Researcher: The starting design is a 63-residue minibinder against a peroxiredoxin from an unclassified Thiohalobacter.

Target: MAEKLIIVLANSDPAYPLEVIPPLVQANVASAMSYEVEVILSGRCACLATADVAARLSLDSDPPRTALDLIREAVDNGARFKLCAPLGKAPEGELIAEIGETIGAVYVISEAMNEDTVVFTY

Starting binder: GRRVIRRIIFLVNSREEALELVRELRKLLRKRLGRKVRSSHRIYFEDGDYFLDFVFSFESDSN

Computed backbone of the complex, before any changes:
């Protein structure tokens, strides 16, 4: 039985909230159900680690909720957010406080090889 | 067992750094998972950044 969920947000286009918001909702739900949840921001989604992007990305809802709101809620439920980007290529702008760690590709692949870990990739 | 497929896209500084990373990841995969692991990659440039699209697969022991 899987006890850990890793959500890798890497290929989604952050210009389109429908590609980003549902995975963040999944992180919230899984954390609320007491799963160990890591969300890895990588690839095209590394920029979500900045307030400029995370605070501006939202669905048209009532009330509207941003990606940053969802990240904060997931962290409040115990999820951990990690940034995977090369050391010389940090996203432009200030990283949000919710990014607890910057990690390398070797870490991500090492975790993704664990058959007891459920991995969702976006 | 069943075959597990993973795809992970990484931001990289250059095409050469992407190729170096592929070599490192393939070595790691072979060391941990042995000869049953397969991998492939694509390197692309988009909006001023290089990306490594890395795919690997292996057989799970949980059947």
């Amino acid at each position: 039985m899987a006890e850990k969920l890793i959500i890798v947000l890497a290929n989604s286009d952050p210009a389109y909230p429908l590609e980003v918001i549902p995975p963040l909702v999944q992180a919230n739900v899984a954390s609320a159900m007491s799963y160990e949840v890591e969300v890895i921001l990588s690839g095209r989604c590394a920029c979500l680690a900045t307030a400029d992007v995370a605070a501006r990305l939202s669905l048209d809802s009532d009330p509207p909720r941003t990606a940053l709101d969802l990240i904060r809620e997931a962290v409040d439920n115990g999820a951990r957010f990690k940034l995977c980007a090369p050391l010389g290529k940090a996203p432009e702008g200030e990283l949000i406080a919710e990014i607890g760690e910057t990690i390398g590709a070797v870490y991500v692949i090492s975790e993704a090889m664990n058959e007891d870990t459920v991995v969702f990739t976006y | 067992g069943r075959r597990v497929i993973r795809r992970i896209i990484f931001l990289v500084n250059s095409r050469e750094e992407a190729l170096e990373l592929v070599r490192e990841l393939r070595k790691l995969l072979r060391k941990r998972l042995g000869r049953k692991v397969r991998s492939s990659h694509r390197i692309y440039f988009e909006d001023g950044d290089y990306f490594l699209d890395f795919v690997f697969s292996f057989e799970s022991d949980s059947n």

How does it sit?

Modeller: The complexes are models, and every binding outcome is predicted from them rather than measured. The binder's strands and helix cover a hydrophobic helical patch formed by target Ala105, Val106, Val108, Ile109, Ala112 and Met113. Around it, binder Arg6 hydrogen-bonds to the target backbone, and acidic side chains pair with target Arg44 and Lys89. Each step builds on the reference, the best design so far.

Researcher: What does L25Y+L29M do?

Modeller: Both helix leucines touch target Ile109, with Leu25 also reaching target Val106 and Leu29 target Met113. The variant is predicted to bind far more weakly. Tyr25 keeps its partners, Met29 loses Ile109, and contacts with the loop around target Pro86 rearrange. The new side chains may fit the patch poorly.

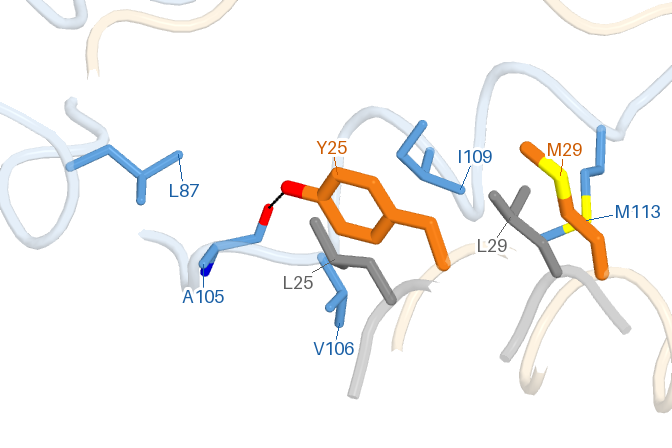
L25Y+L29M near target Val106, Ile109 and Met113, with old side chains gray, new ones orange and target residues blue. The close-ups each come from a single predicted structure, whose polar contacts are dashed; only those that persist from model to model count as bonds in the text.

Researcher: And F56Y+S60A?

Modeller: Binder Phe56 rests against target Ile109, Ala112 and Met113, while Ser60 hydrogen-bonds to target Glu115. The calculation strongly disfavors the pair. No reliable placement emerges, but burying a hydroxyl and removing a hydrogen bond could both be costly.

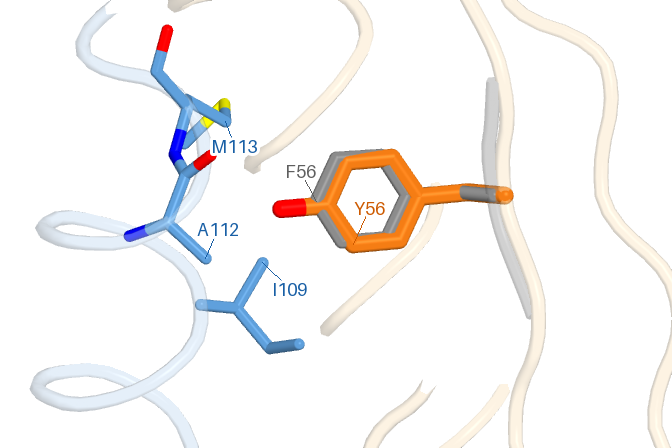
F56Y overlaid on the earlier pose, with target Ile109, Ala112 and Met113.

Researcher: What about F10Y+F54L?

Modeller: Both strand phenylalanines contact target Ile109, and Phe10 also meets target Ala105 and Val108. This step is expected to hurt badly. Its pose is uncertain; perhaps the patch tolerates added polarity or reduced bulk poorly.

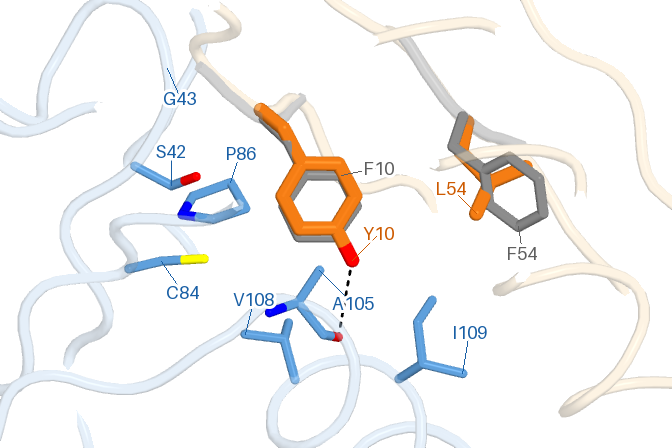
F10Y+F54L with target residues including Ala105, Val108 and Ile109.

Researcher: How does L28I+L29Y fare?

Modeller: These helix leucines both lie against target Ile109 and Met113. Much weaker binding is predicted, with no dependable pose. Isoleucine's branching near the backbone or tyrosine's bulk might disturb the helix's fit.

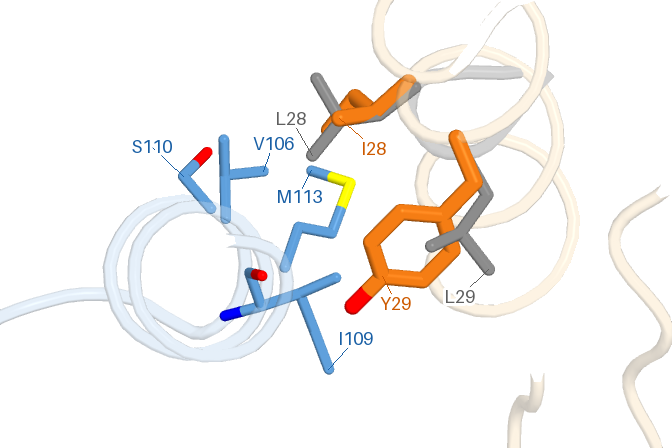
L28I+L29Y overlaid on the earlier pose, with target Val106, Ile109, Ser110 and Met113.

Researcher: What happens with R7D+Y50W?

Modeller: On the binder's strands, Arg7 only grazes target Thr121, and Tyr50 has no lasting target contact. The variant is predicted to bind more tightly and becomes the reference. Neither new residue adds a contact, and binder Leu29 loses target Ile109, so the contacts don't explain the gain.

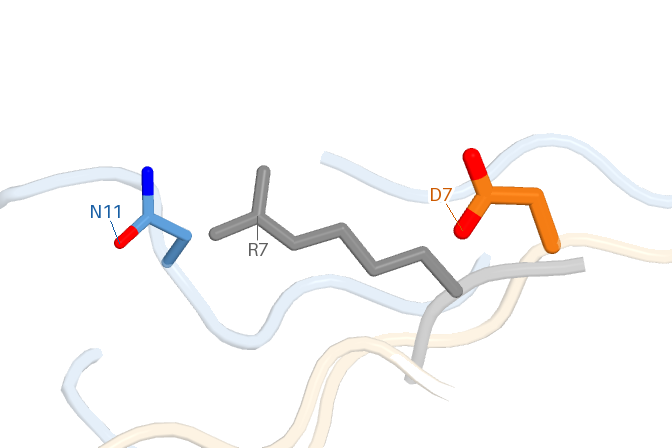
R7D beside target Asn11.

Researcher: From there, F10V+R32L+E46L?

Modeller: Binder Phe10 covers target Ala105, Val108 and Ile109, Arg32 leans on target Met113, and Glu46 has a backbone hydrogen bond with target Arg44. The combination is heavily disfavored by the calculation. It cannot be placed reliably, though valine may be too small to replace the ring.

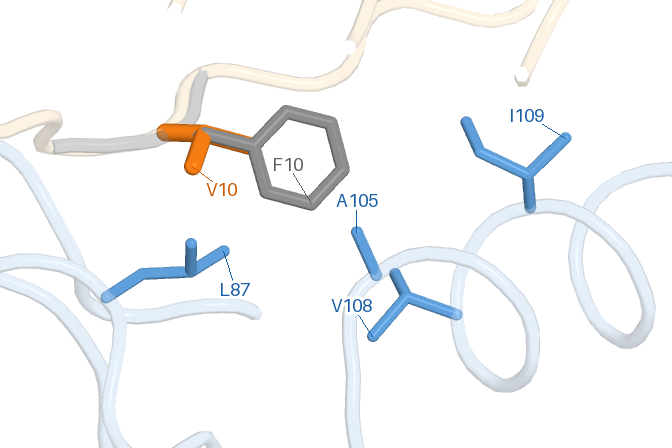
F10V overlaid on the earlier pose, with target Leu87, Ala105, Val108 and Ile109.

Researcher: And D7S+L29I+R32M?

Modeller: Binder Asp7 brushes target Thr121, while Leu29 and Arg32 meet target Met113. These changes are expected to hurt greatly. Ile29 and Met32 still reach Met113, but binder Leu28 loses it, and Arg6 loses its packing on target Ala112 and its bond to target Thr117. Ser7 has no stable partner. The cost may lie in those disturbed neighbors.

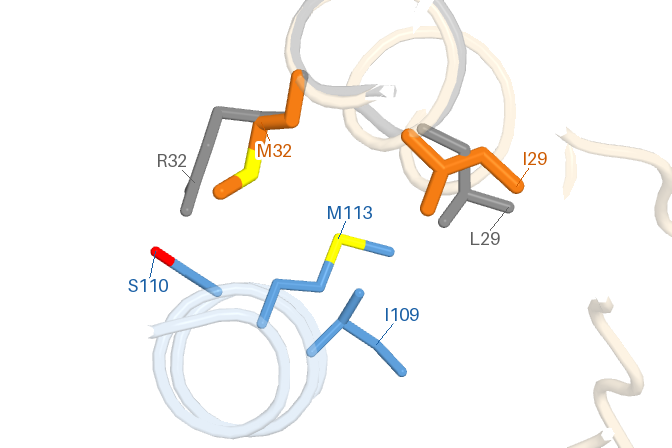
R32M+L29I with target Ile109, Ser110 and Met113, the old binder overlaid on the new pose.

Researcher: What about I43V+D53N?

Modeller: Neither strand residue consistently touches the target. Predicted binding is about the same, and the reference stays. The replacements make no steady contact either, which probably explains the tolerance.

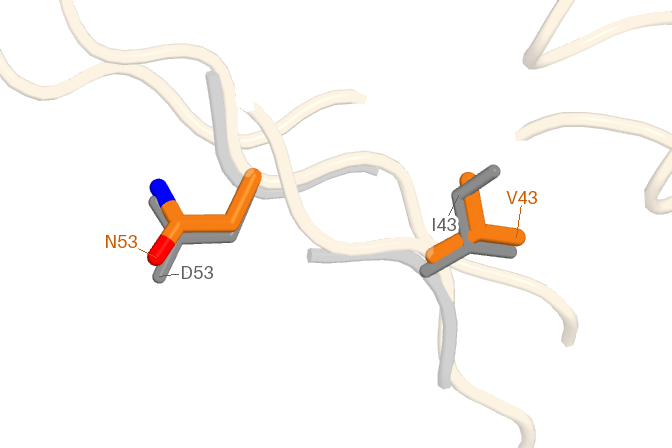
I43V+D53N, with no target residue near enough to draw.

Researcher: How about R32Y+F58L+D61R?

Modeller: Binder Arg32 and Phe58 touch target Met113. Phe58 also meets target Glu115, with which Asp61 makes a backbone hydrogen bond. The calculation disfavors this step by a wide margin. Without a trustworthy pose, disrupted packing around Met113 is only a guess.

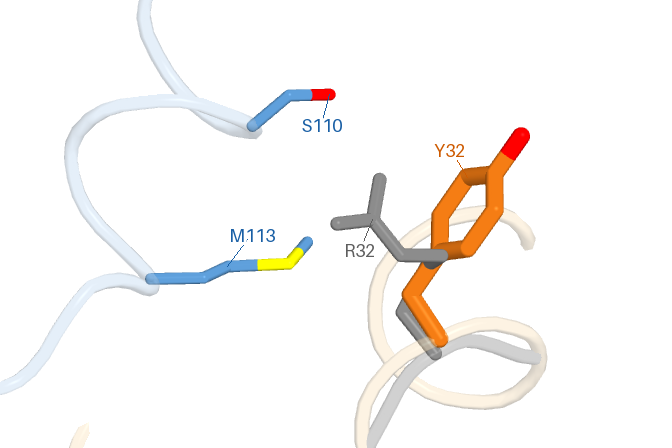
R32Y overlaid on the earlier pose, with target Ser110 and Met113.

Researcher: What does F10L+E46Q do?

Modeller: Binder Phe10 sits on target Ala105, Val108 and Ile109, and Glu46 has its backbone bond with target Arg44. The variant is predicted to bind much more weakly. Leu10 misses Val108, and Gln46 merely rests against Arg44. Binder Phe51 and Phe54 also lose Arg44 and Ile109, respectively, suggesting a looser fit in both regions.

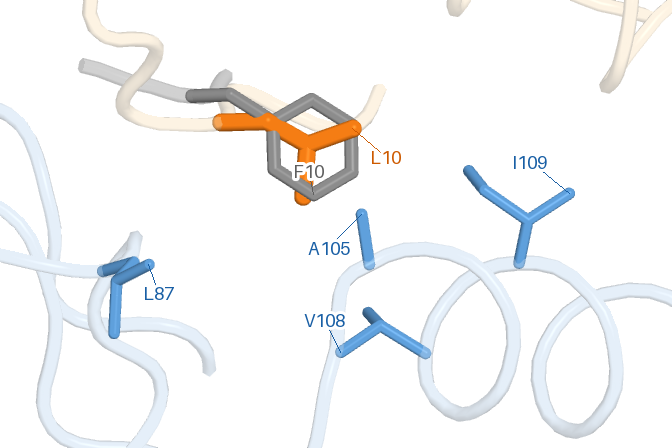
F10L with target Leu87, Ala105, Val108 and Ile109.

Researcher: And I9M+L29M+F54Y?

Modeller: Binder Ile9 contacts target Ala10 and Asn11, Leu29 target Met113, and Phe54 target Ile109. This step is expected to hurt. Met9 additionally reaches target Gly43 and Arg44 and makes a backbone bond with target Ser42. Met29 keeps Met113, but Tyr54 scarcely reaches Ile109. The added loop contacts may not repay poorer packing on the helical patch.

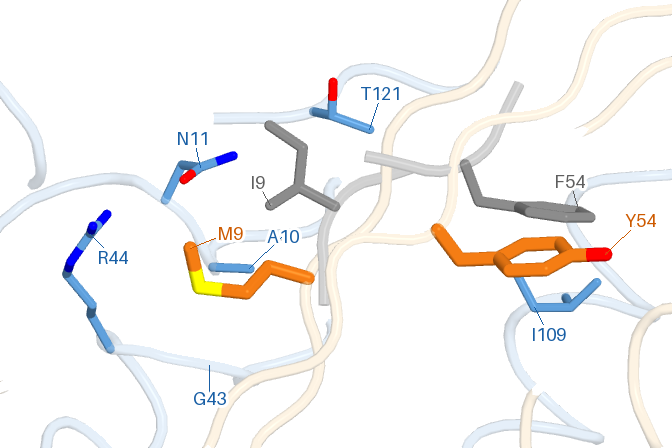
I9M+F54Y with target residues including Ala10, Asn11, Arg44 and Ile109.

Researcher: What happens with I9L+L29F+D47R?

Modeller: Binder Ile9 and Leu29 have those same partners, and loop residue Asp47 skims target Arg44. Far weaker binding is predicted. Leu9 adds target Thr121, Phe29 adds target Ile109, and Arg47 forms a salt bridge with target Glu19 but lies near Arg44. Charge repulsion or crowding by the ring could outweigh the additions.

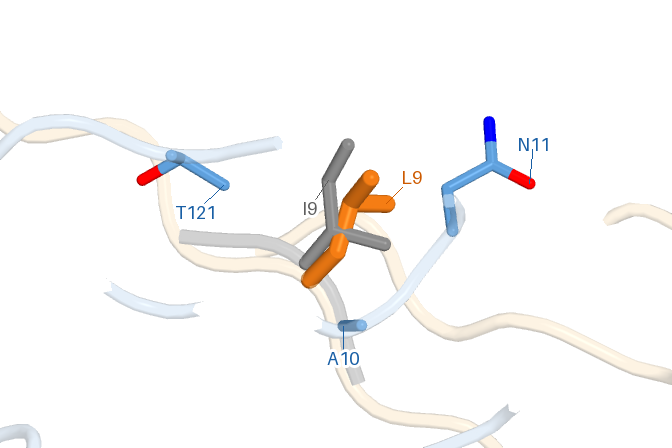
I9L with target Ala10, Asn11 and Thr121.

Researcher: How does I8V+I9T+A18G fare?

Modeller: On the binder's first strand, Ile8 touches target Val108 and Ile109, and Ile9 target Ala10 and Asn11. Helix residue Ala18 has no regular target partner. The calculation favors this step, making it the reference. Binder Val8 keeps Ile109, Thr9 keeps Ala10 and gains a backbone hydrogen bond with target Thr121, and Glu46 now bonds to Asn11. Gly18 adds no contact. Smaller side chains may let the strand settle better, though no single change can be credited.

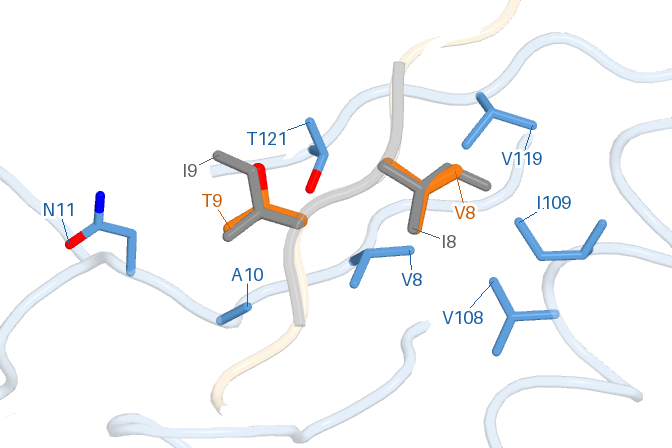
I9T+I8V with target residues including Ala10, Asn11, Ile109 and Thr121.

Researcher: From that design, R3L+L19R+H41Y?

Modeller: None of these binder residues steadily engages the target. Predicted binding is essentially unchanged, so the reference stands. Binder Ser60 gains packing against target Glu115, but the new side chains stay off the interface, probably why they matter little.

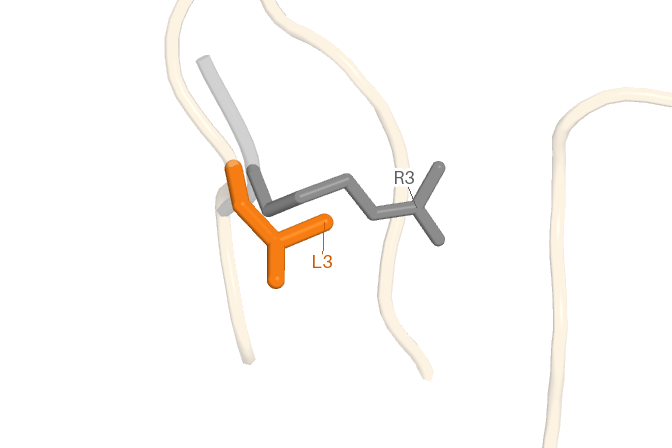
R3L, with no target residue within drawing range.

Researcher: And R6V+H41Y?

Modeller: Binder Arg6 hydrogen-bonds to the backbone of target Ala112, Asn114 and Thr117 and lies against Ala112 and Val119; His41 has no steady partner. The variant is predicted to bind far more weakly. Val6 retains only Ala112, the pose shifts, and binder Val8 and Phe10 lose target Ile109. Since H41Y was tolerated in the previous combination, losing arginine's hydrogen bonds is the likelier cause.

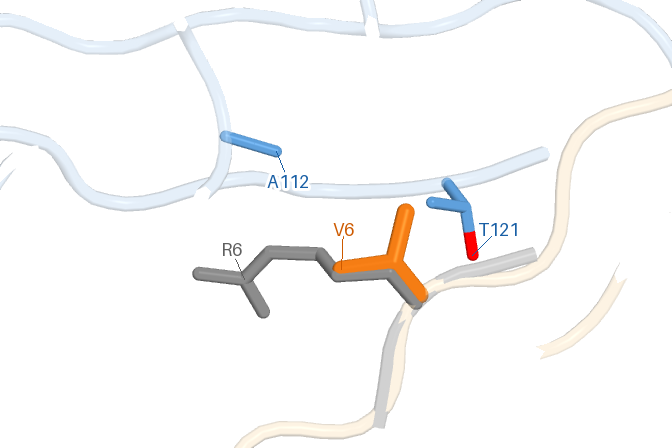
R6V with target Ala112 and Thr121, the old binder overlaid on the new pose.

Researcher: What about L29A+D53N?

Modeller: Binder Leu29 rests on target Met113, while Asp53 lacks a stable contact. The pair is disfavored by the calculation. Ala29 hardly reaches Met113, and Asn53 grazes target Asn11. The binder shifts, gaining bonds to Asn11 but losing those from Arg6 to target Asn114 and Thr117. D53N was tolerated earlier alongside I43V, so the shortened helix side chain is the main suspect.

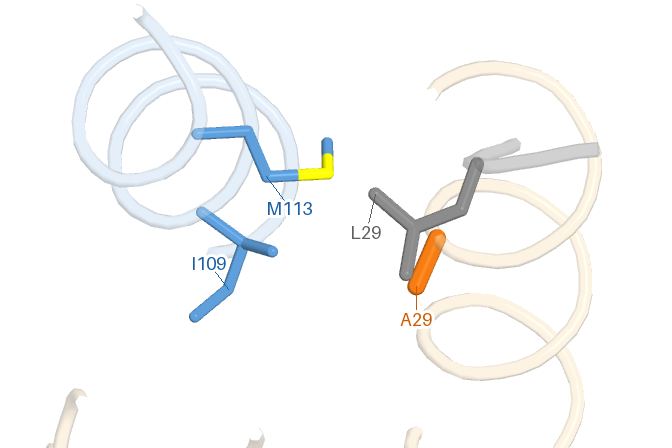
L29A with target Ile109 and Met113.

Researcher: Which design is best overall?

Modeller: The one carrying R7D+Y50W and I8V+I9T+A18G, which is predicted to bind far more tightly than the start, with a confidently modelled interface.

Final binder: GRRVIRDVTFLVNSREEGLELVRELRKLLRKRLGRKVRSSHRIYFEDGDWFLDFVFSFESDSN

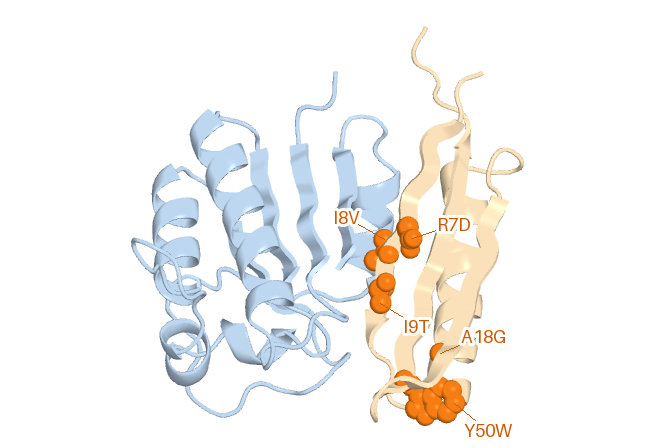
The final complex, with the target pale blue, the binder pale orange and side chains that differ from the start as orange spheres.

Researcher: What does this target want from a binder?

Modeller: The predictions favor nonpolar cover over the target's helical patch, especially Ile109 and Met113, from binder phenylalanines at 10, 56 and 58 and leucines at 25, 28 and 29. They favor arginine at binder position 6 to bond with the target backbone, and compact Val8 and Thr9 on the same strand. At the rim, the favored design sets acidic Glu46 and Asp49 by target Asn11, Arg44 and Lys89, and a hydrogen-bonding tail by target Glu115.

They argue against adding hydroxyls over the patch, resizing its partners, removing Arg6 or putting positive charge near target Arg44, although each of these came with other changes. Positions away from the interface appear more tolerant, and extra contacts alone do not ensure tighter predicted binding.